# Mutating a minibinder against methylated-DNA--protein-cysteine methyltransferase

The target was a bacterial methylated-DNA--protein-cysteine methyltransferase.

Target sequence: MIVYECYTTELGEVAIAACEEGSEGDSKGIVALQFFDMERPLRVGSGWQRGASELTDRAADQLREFIAGQRQSFDLPLTPKGTEFQRRVWEALLKIPFGETRSYSEQARSLGQPRAIRAVARANGANPIAVVIPCHRVIGANGSLTGYAGGLPLKARLLTLEGAHFIAQGTLL

Starting binder sequence: SEKELEEFYEALIELYYARLKDLAAEFRQAKSSGDYAKAEAVMEEYQKVEDEINEVEEAAYSR

Folding the sequences together gives this model.
Amino acid sequence: MIVYECYTTELGEVAIAACEEGSEGDSKGIVALQFFDMERPLRVGSGWQRGASELTDRAADQLREFIAGQRQSFDLPLTPKGTEFQRRVWEALLKIPFGETRSYSEQARSLGQPRAIRAVARANGANPIAVVIPCHRVIGANGSLTGYAGGLPLKARLLTLEGAHFIAQGTLL
Amino acid sequence: SEKELEEFYEALIELYYARLKDLAAEFRQAKSSGDYAKAEAVMEEYQKVEDEINEVEEAAYSR
Repeated sequence: MIVYECYTTELGEVAIAACEEGSEGDSKGIVALQFFDMERPLRVGSGWQRGASELTDRAADQLREFIAGQRQSFDLPLTPKGTEFQRRVWEALLKIPFGETRSYSEQARSLGQPRAIRAVARANGANPIAVVIPCHRVIGANGSLTGYAGGLPLKARLLTLEGAHFIAQGTLL
Repeated sequence: SEKELEEFYEALIELYYARLKDLAAEFRQAKSSGDYAKAEAVMEEYQKVEDEINEVEEAAYSR
């Protein structure tokens, strides 16, 4: 059973979904973390039930600590759903340290698939667990922010919070 | 012929990306003209093509 709850953060409203019971083959863990607003409405998965759980509350607490600068890494079980290729991409994202960035081509090369740049970018955009799986840490080779599921302003705010270097349109940071 | 299979997947992937590009343009045109029924139909087709290319990329890049 997947439950989800909505939380207010300084970066915006977030929905966090988790599977609490792992009995009988179900994997316990966070399955989604998504920021939402009027332009990017909340997308609730099939069969999700509204309600906080120990895991969703813990993820919200750690996310708020991260936003406040009090934490740089997460201690959460993660069970994102995706293809084997997507999961490999997301696992590679988890290895990018706080405050660092990678280019899309560097990410593709690290996976042993230097030709798969567009597929890697699509997998980054399909990341169901924002921030905790740090797809915001992948940027253009020239430092530009090329895309982000939560929008470029949120990506810029996350990178600024981390002290990472990037080029924002109209400003150099 | 691993080389031939790789060239096949790369060609197929290029065809799917060209289709996605065309659908994205069709979606923007439908929205700008206020044809929201067409915009919705184009988005549904876009999602189907995305599912297909996910499968092709899985086959191409997970070996």

All structures and outcomes below were computed, and none was measured by experiment.

## Round 1: Glu50Gln

According to the structural model, Glu50Gln decreased binding relative to the starting design, the first baseline. Glu50, on the binder's second helix, had formed a salt bridge with target Arg122. The variant could not be placed reliably, but glutamine is similar in size and neutral, which suggested that the charge mattered.

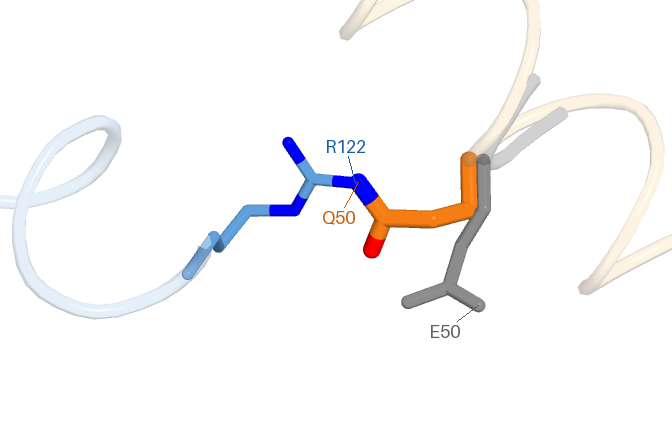
Glu50Gln overlaid on the baseline pose near target Arg122, with the old side chain gray, the new one orange and target residues blue. Throughout, dashed lines are the polar contacts of just the one model drawn; the description keeps to bonds found in a majority of the models.

## Round 2: Glu50Arg

Modeled next was Glu50Arg, and it appeared to impair binding. No dependable pose emerged. Arginine removed the same negative charge and may also have repelled target Arg122, so the baseline kept Glu50.

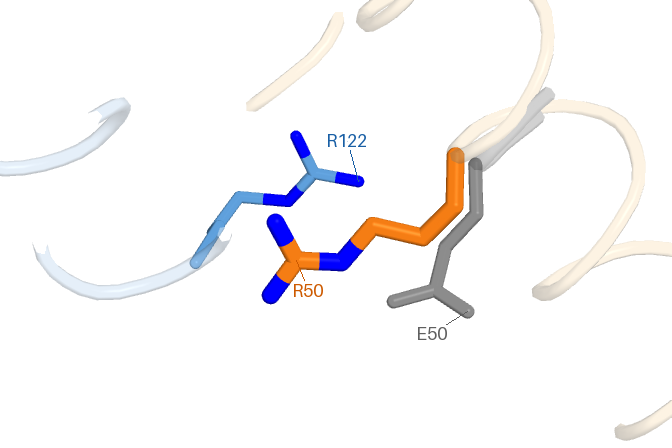
Glu50Arg overlaid on the baseline pose beside target Arg122.

## Round 3: Glu10Leu/Glu14His/Ser62Asn

For predicted binding, Glu10Leu/Glu14His/Ser62Asn was harmful. On the binder's first helix, Glu14 had formed a salt bridge with target Arg118, while Glu10 only grazed target Arg115. Ser62, in the binder's terminal loop, had brushed target Glu84, Phe85 and Arg88. Losing the salt bridge was a plausible cause, but the new pose was uncertain and no mutation could be singled out.

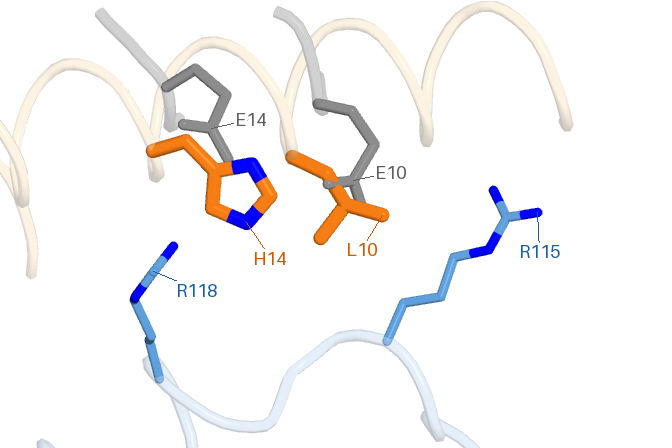
Glu14His and Glu10Leu with target Arg115 and Arg118.

## Round 4: Tyr17Val/Asn54Gln/Tyr61Met

In the model, Tyr17Val/Asn54Gln/Tyr61Met decreased binding. Binder Tyr17 had rested against target Arg118 and Arg122, and binder Asn54 had hydrogen-bonded to Arg122. Binder Tyr61 had covered target Phe85, Gln113, Ala116 and Ala119, with backbone hydrogen bonds to Arg88 and Gln113. Removing both aromatic rings may have cost packing, although the variant's contacts remained unresolved and the mutations' effects could not be separated.

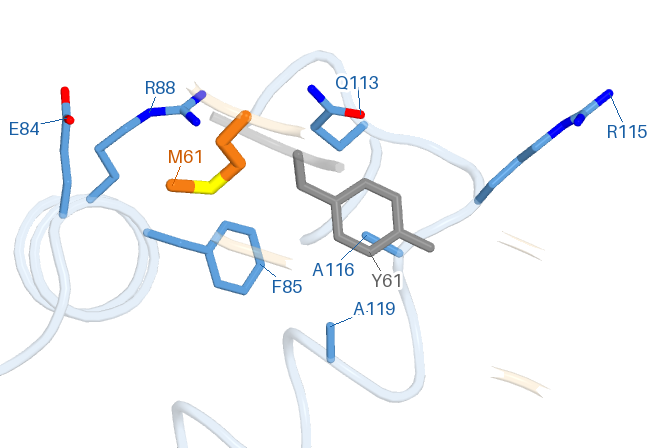
Tyr61Met overlaid on the baseline pose near target Phe85, Gln113, Ala116 and Ala119.

## Round 5: Tyr61Arg

Tyr61Arg was modeled alone and appeared to weaken binding, leaving no trustworthy pose. The largely nonpolar patch around target Phe85, Ala116 and Ala119 probably suited a ring better than a flexible, charged chain, especially with target Arg88 nearby. The starting design remained the baseline.

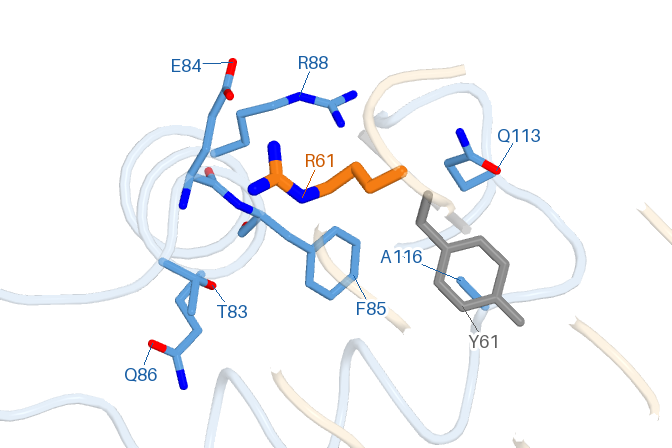
Tyr61Arg overlaid on the baseline pose near target Phe85, Arg88, Gln113 and Ala116.

## Round 6: Glu58Asp

For predicted binding, Glu58Asp was highly beneficial. Glu58, on the binder's second helix, had lain against target Glu84 and hydrogen-bonded to the backbone of Glu84 and Phe85. Aspartate, one methylene shorter, kept those bonds and packed instead against target Thr83 and Phe85. Binder Ser62 also gained packing against Glu84 and a hydrogen bond to the Phe85 backbone. The like charge of Glu84 remained close, so a snugger fit seemed a likelier explanation than relief of repulsion. This variant became the baseline.

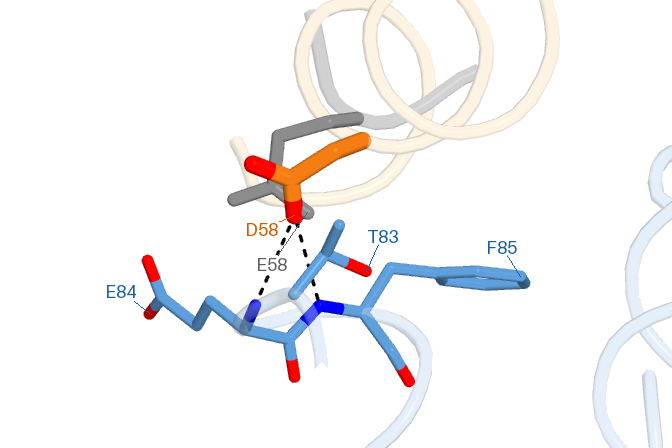
Glu58Asp with target Thr83, Glu84 and Phe85.

## Round 7: Ile53Leu

According to the structural model, Ile53Leu increased binding. Isoleucine, on the binder's second helix, had scarcely reached target Arg122. Leucine settled against it, and binder Glu57 gained packing there too. Moving the branch point farther from the backbone probably helped the side chain meet the arginine's nonpolar stem. Leu53 was carried forward.

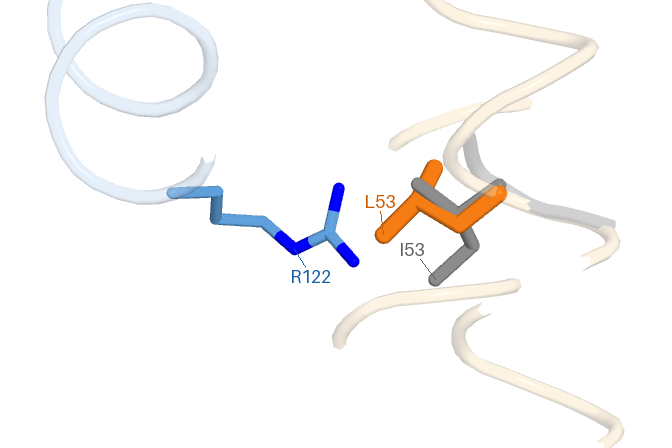
Ile53Leu beside target Arg122.

## Round 8: Glu57Lys

The next mutation modeled was Glu57Lys, and it appeared to impair binding severely. Binder Glu57 had packed against target Ala119 and Arg122 and formed a salt bridge with the latter. The variant's placement was uncertain, but reversing the charge presumably turned attraction into repulsion.

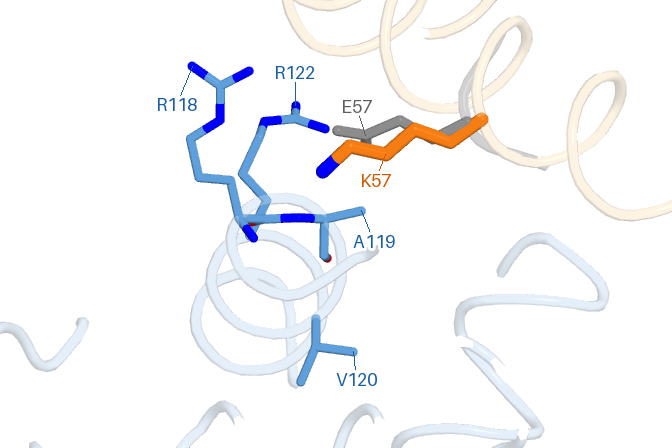
Glu57Lys overlaid on the baseline pose near target Arg118, Ala119 and Arg122.

## Round 9: Ser62Trp

For computed binding, Ser62Trp was very harmful. Binder Ser62 had touched target Glu84 and hydrogen-bonded to the Phe85 backbone. Tryptophan lay against target Glu84 and Arg88 without that bond. Its large ring system may have fitted poorly so close to the target's backbone.

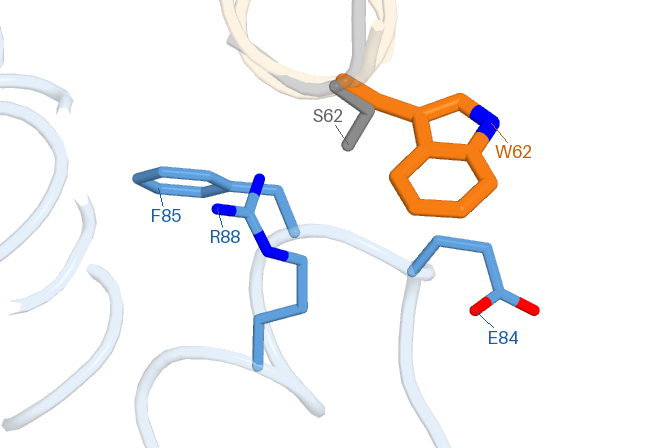
Ser62Trp with target Glu84, Phe85 and Arg88.

## Round 10: Ser62Tyr

The model indicated that Ser62Tyr decreased binding. Tyrosine contacted target Glu84, Phe85 and Arg88 but lacked serine's hydrogen bond. Backbone hydrogen bonds also disappeared between binder Glu50 and target Arg122, and between binder Tyr61 and target Arg88. A bulky ring seemed to add local packing while disturbing the wider fit, and the baseline kept serine.

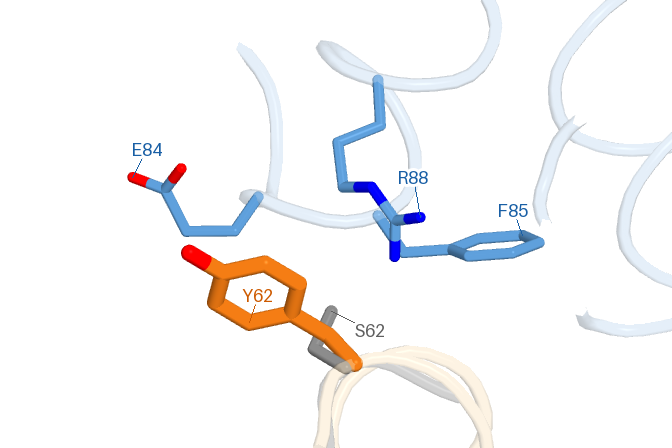
Ser62Tyr with target Glu84, Phe85 and Arg88.

## Round 11: Glu50Asp

When Glu50Asp was modeled, it appeared to leave binding about the same. Aspartate retained the salt bridge with target Arg122 but lost the backbone hydrogen bond that Glu50 made to it in the baseline. Together with the glutamine and arginine variants, this suggested that charge mattered more than length here. Glu50 stayed.

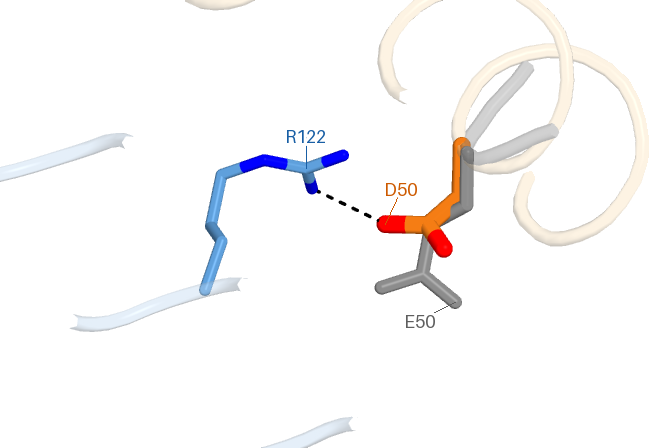
Glu50Asp beside target Arg122.

## Round 12: Leu53Val/Asn54Glu/Glu57Asp

For predicted binding, Leu53Val/Asn54Glu/Glu57Asp was strongly detrimental. These binder positions had all engaged target Arg122: Leu53 by packing, Asn54 by a hydrogen bond, and Glu57 by packing and a salt bridge. No reliable pose was found despite the added negative charge. Altered side-chain lengths may have spoiled the fit around the arginine, though each mutation's share was unknown.

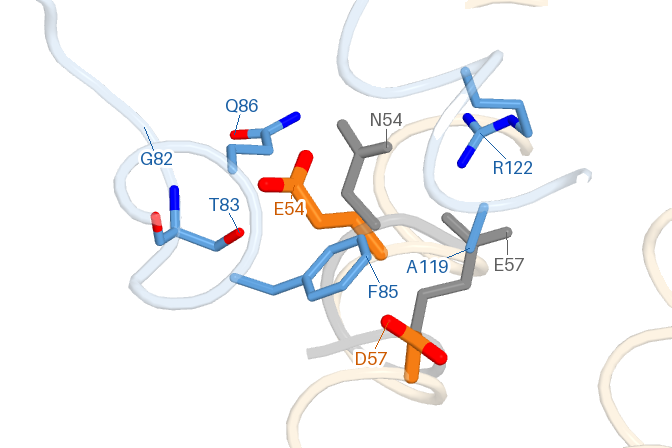
Glu57Asp and Asn54Glu overlaid on the baseline pose near target Gln86, Ala119 and Arg122.

## Round 13: Ala37Glu/Ala41Glu/Asp58Ser

According to the structural model, Ala37Glu/Ala41Glu/Asp58Ser left binding essentially unaffected. Positions 37 and 41, on the binder's second helix, made no lasting target contact before or after. Ser58 kept the packing against target Thr83 and the bond to the Phe85 backbone. It lost the Phe85 packing and the bond to the Glu84 backbone, and binder Glu50 lost its backbone bond to target Arg122. Removing a like charge near Glu84 may have offset these losses. The baseline was unchanged.

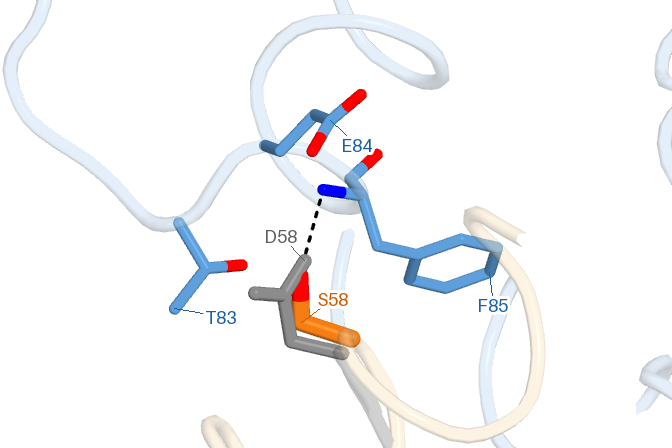
Asp58Ser with target Thr83, Glu84 and Phe85.

## Round 14: Glu10Met

Modeled here was Glu10Met, which appeared to make little difference to binding. In this baseline, binder Glu10 formed a salt bridge with target Arg115, whereas methionine packed against that residue. Arginine offers both a charged tip and a nonpolar stem, so one contact may have compensated for the other. Glu10 was retained.

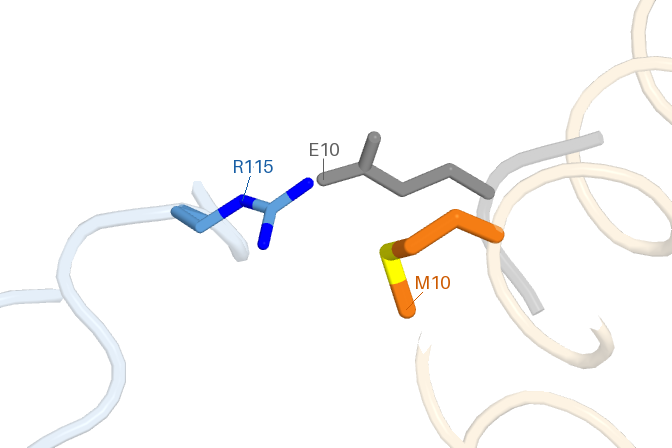
Glu10Met beside target Arg115.

## Round 15: Glu6Asp/Asn54Asp/Ser62Thr

For predicted binding, Glu6Asp/Asn54Asp/Ser62Thr was beneficial. Glu6, on the binder's first helix, had no steady contact in this baseline, while Asp6 formed a salt bridge with target Arg115. Binder Asp54 replaced asparagine's hydrogen bond to target Arg122 with a salt bridge and also hydrogen-bonded to target Gln86. Binder Thr62 lost serine's hydrogen bond but extended its packing from target Glu84 to Phe85 and Arg88, while binder Tyr61 lost its backbone bond to Arg88.

The new charge pairs and packing plausibly outweighed the losses, although no single mutation could be credited. All three entered the baseline.

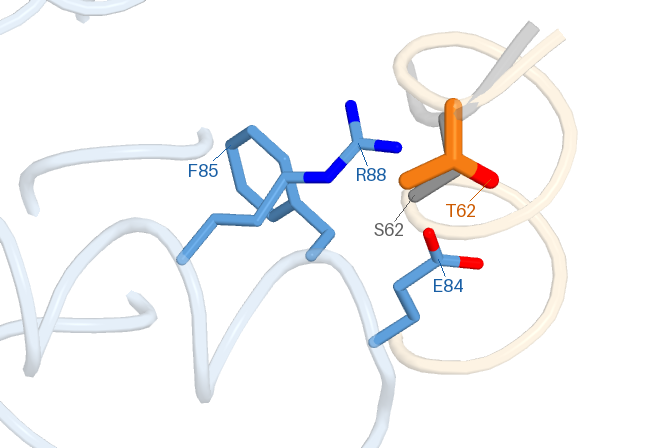
Ser62Thr with target Glu84, Phe85 and Arg88.

## Round 16: Tyr61Val

In the model, Tyr61Val greatly decreased binding. Valine still touched target Phe85 and Gln113, but it no longer reached Ala116 or Ala119 and lost the backbone bond to Gln113. Binder Glu50 also lost its salt bridge with target Arg122, and binder Thr62 its packing against Phe85 and Arg88. The tyrosine, which was kept, therefore seemed to help seat the whole second helix.

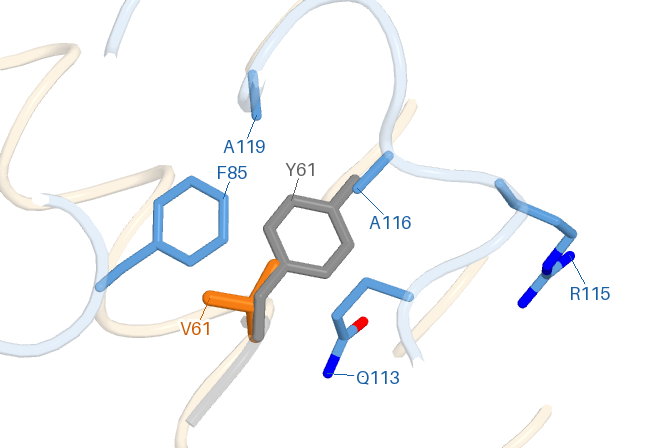
Tyr61Val with target Phe85, Gln113, Ala116 and Ala119.

## The final design

The best design came from round 15. It carried Glu6Asp/Ile53Leu/Asn54Asp/Glu58Asp/Ser62Thr and was predicted to bind far better than the start, with a confidently modeled interface.

Final binder sequence: SEKELDEFYEALIELYYARLKDLAAEFRQAKSSGDYAKAEAVMEEYQKVEDELDEVEDAAYTR

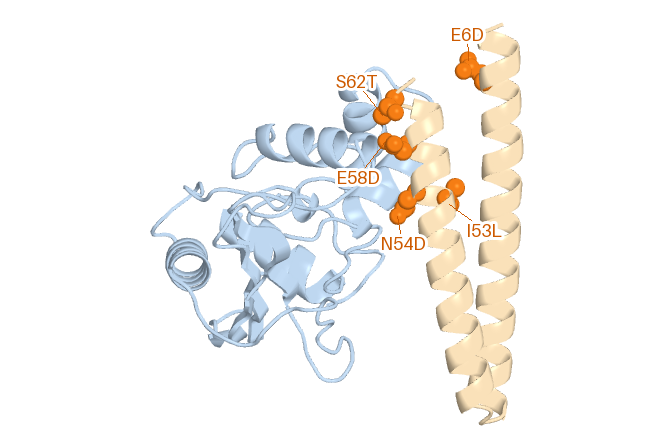
The final complex, with the target pale blue, the binder pale orange and side chains that differ from the start as orange spheres.

## What the target wanted from a binder

The predictions favored surrounding target Arg122 with acids and nonpolar packing: glutamate or aspartate at binder position 50, leucine at 53 and glutamate at 57. Aspartate at 54 joined this cluster, though it was tested only in combination. On the binder's first helix, Asp6 paired with target Arg115, Glu14 paired with Arg118, and Tyr17 lay against Arg118 and Arg122, but none of these was tested alone.

Near target Phe85, the predictions favored tyrosine at binder position 61, flanked by short polar side chains: aspartate, or perhaps serine, at 58, and serine or threonine at 62. They disfavored a neutral or positive residue at 50, a positive one at 57, the longer glutamate at 58, loss of the ring at 61, and bulky aromatics at 62.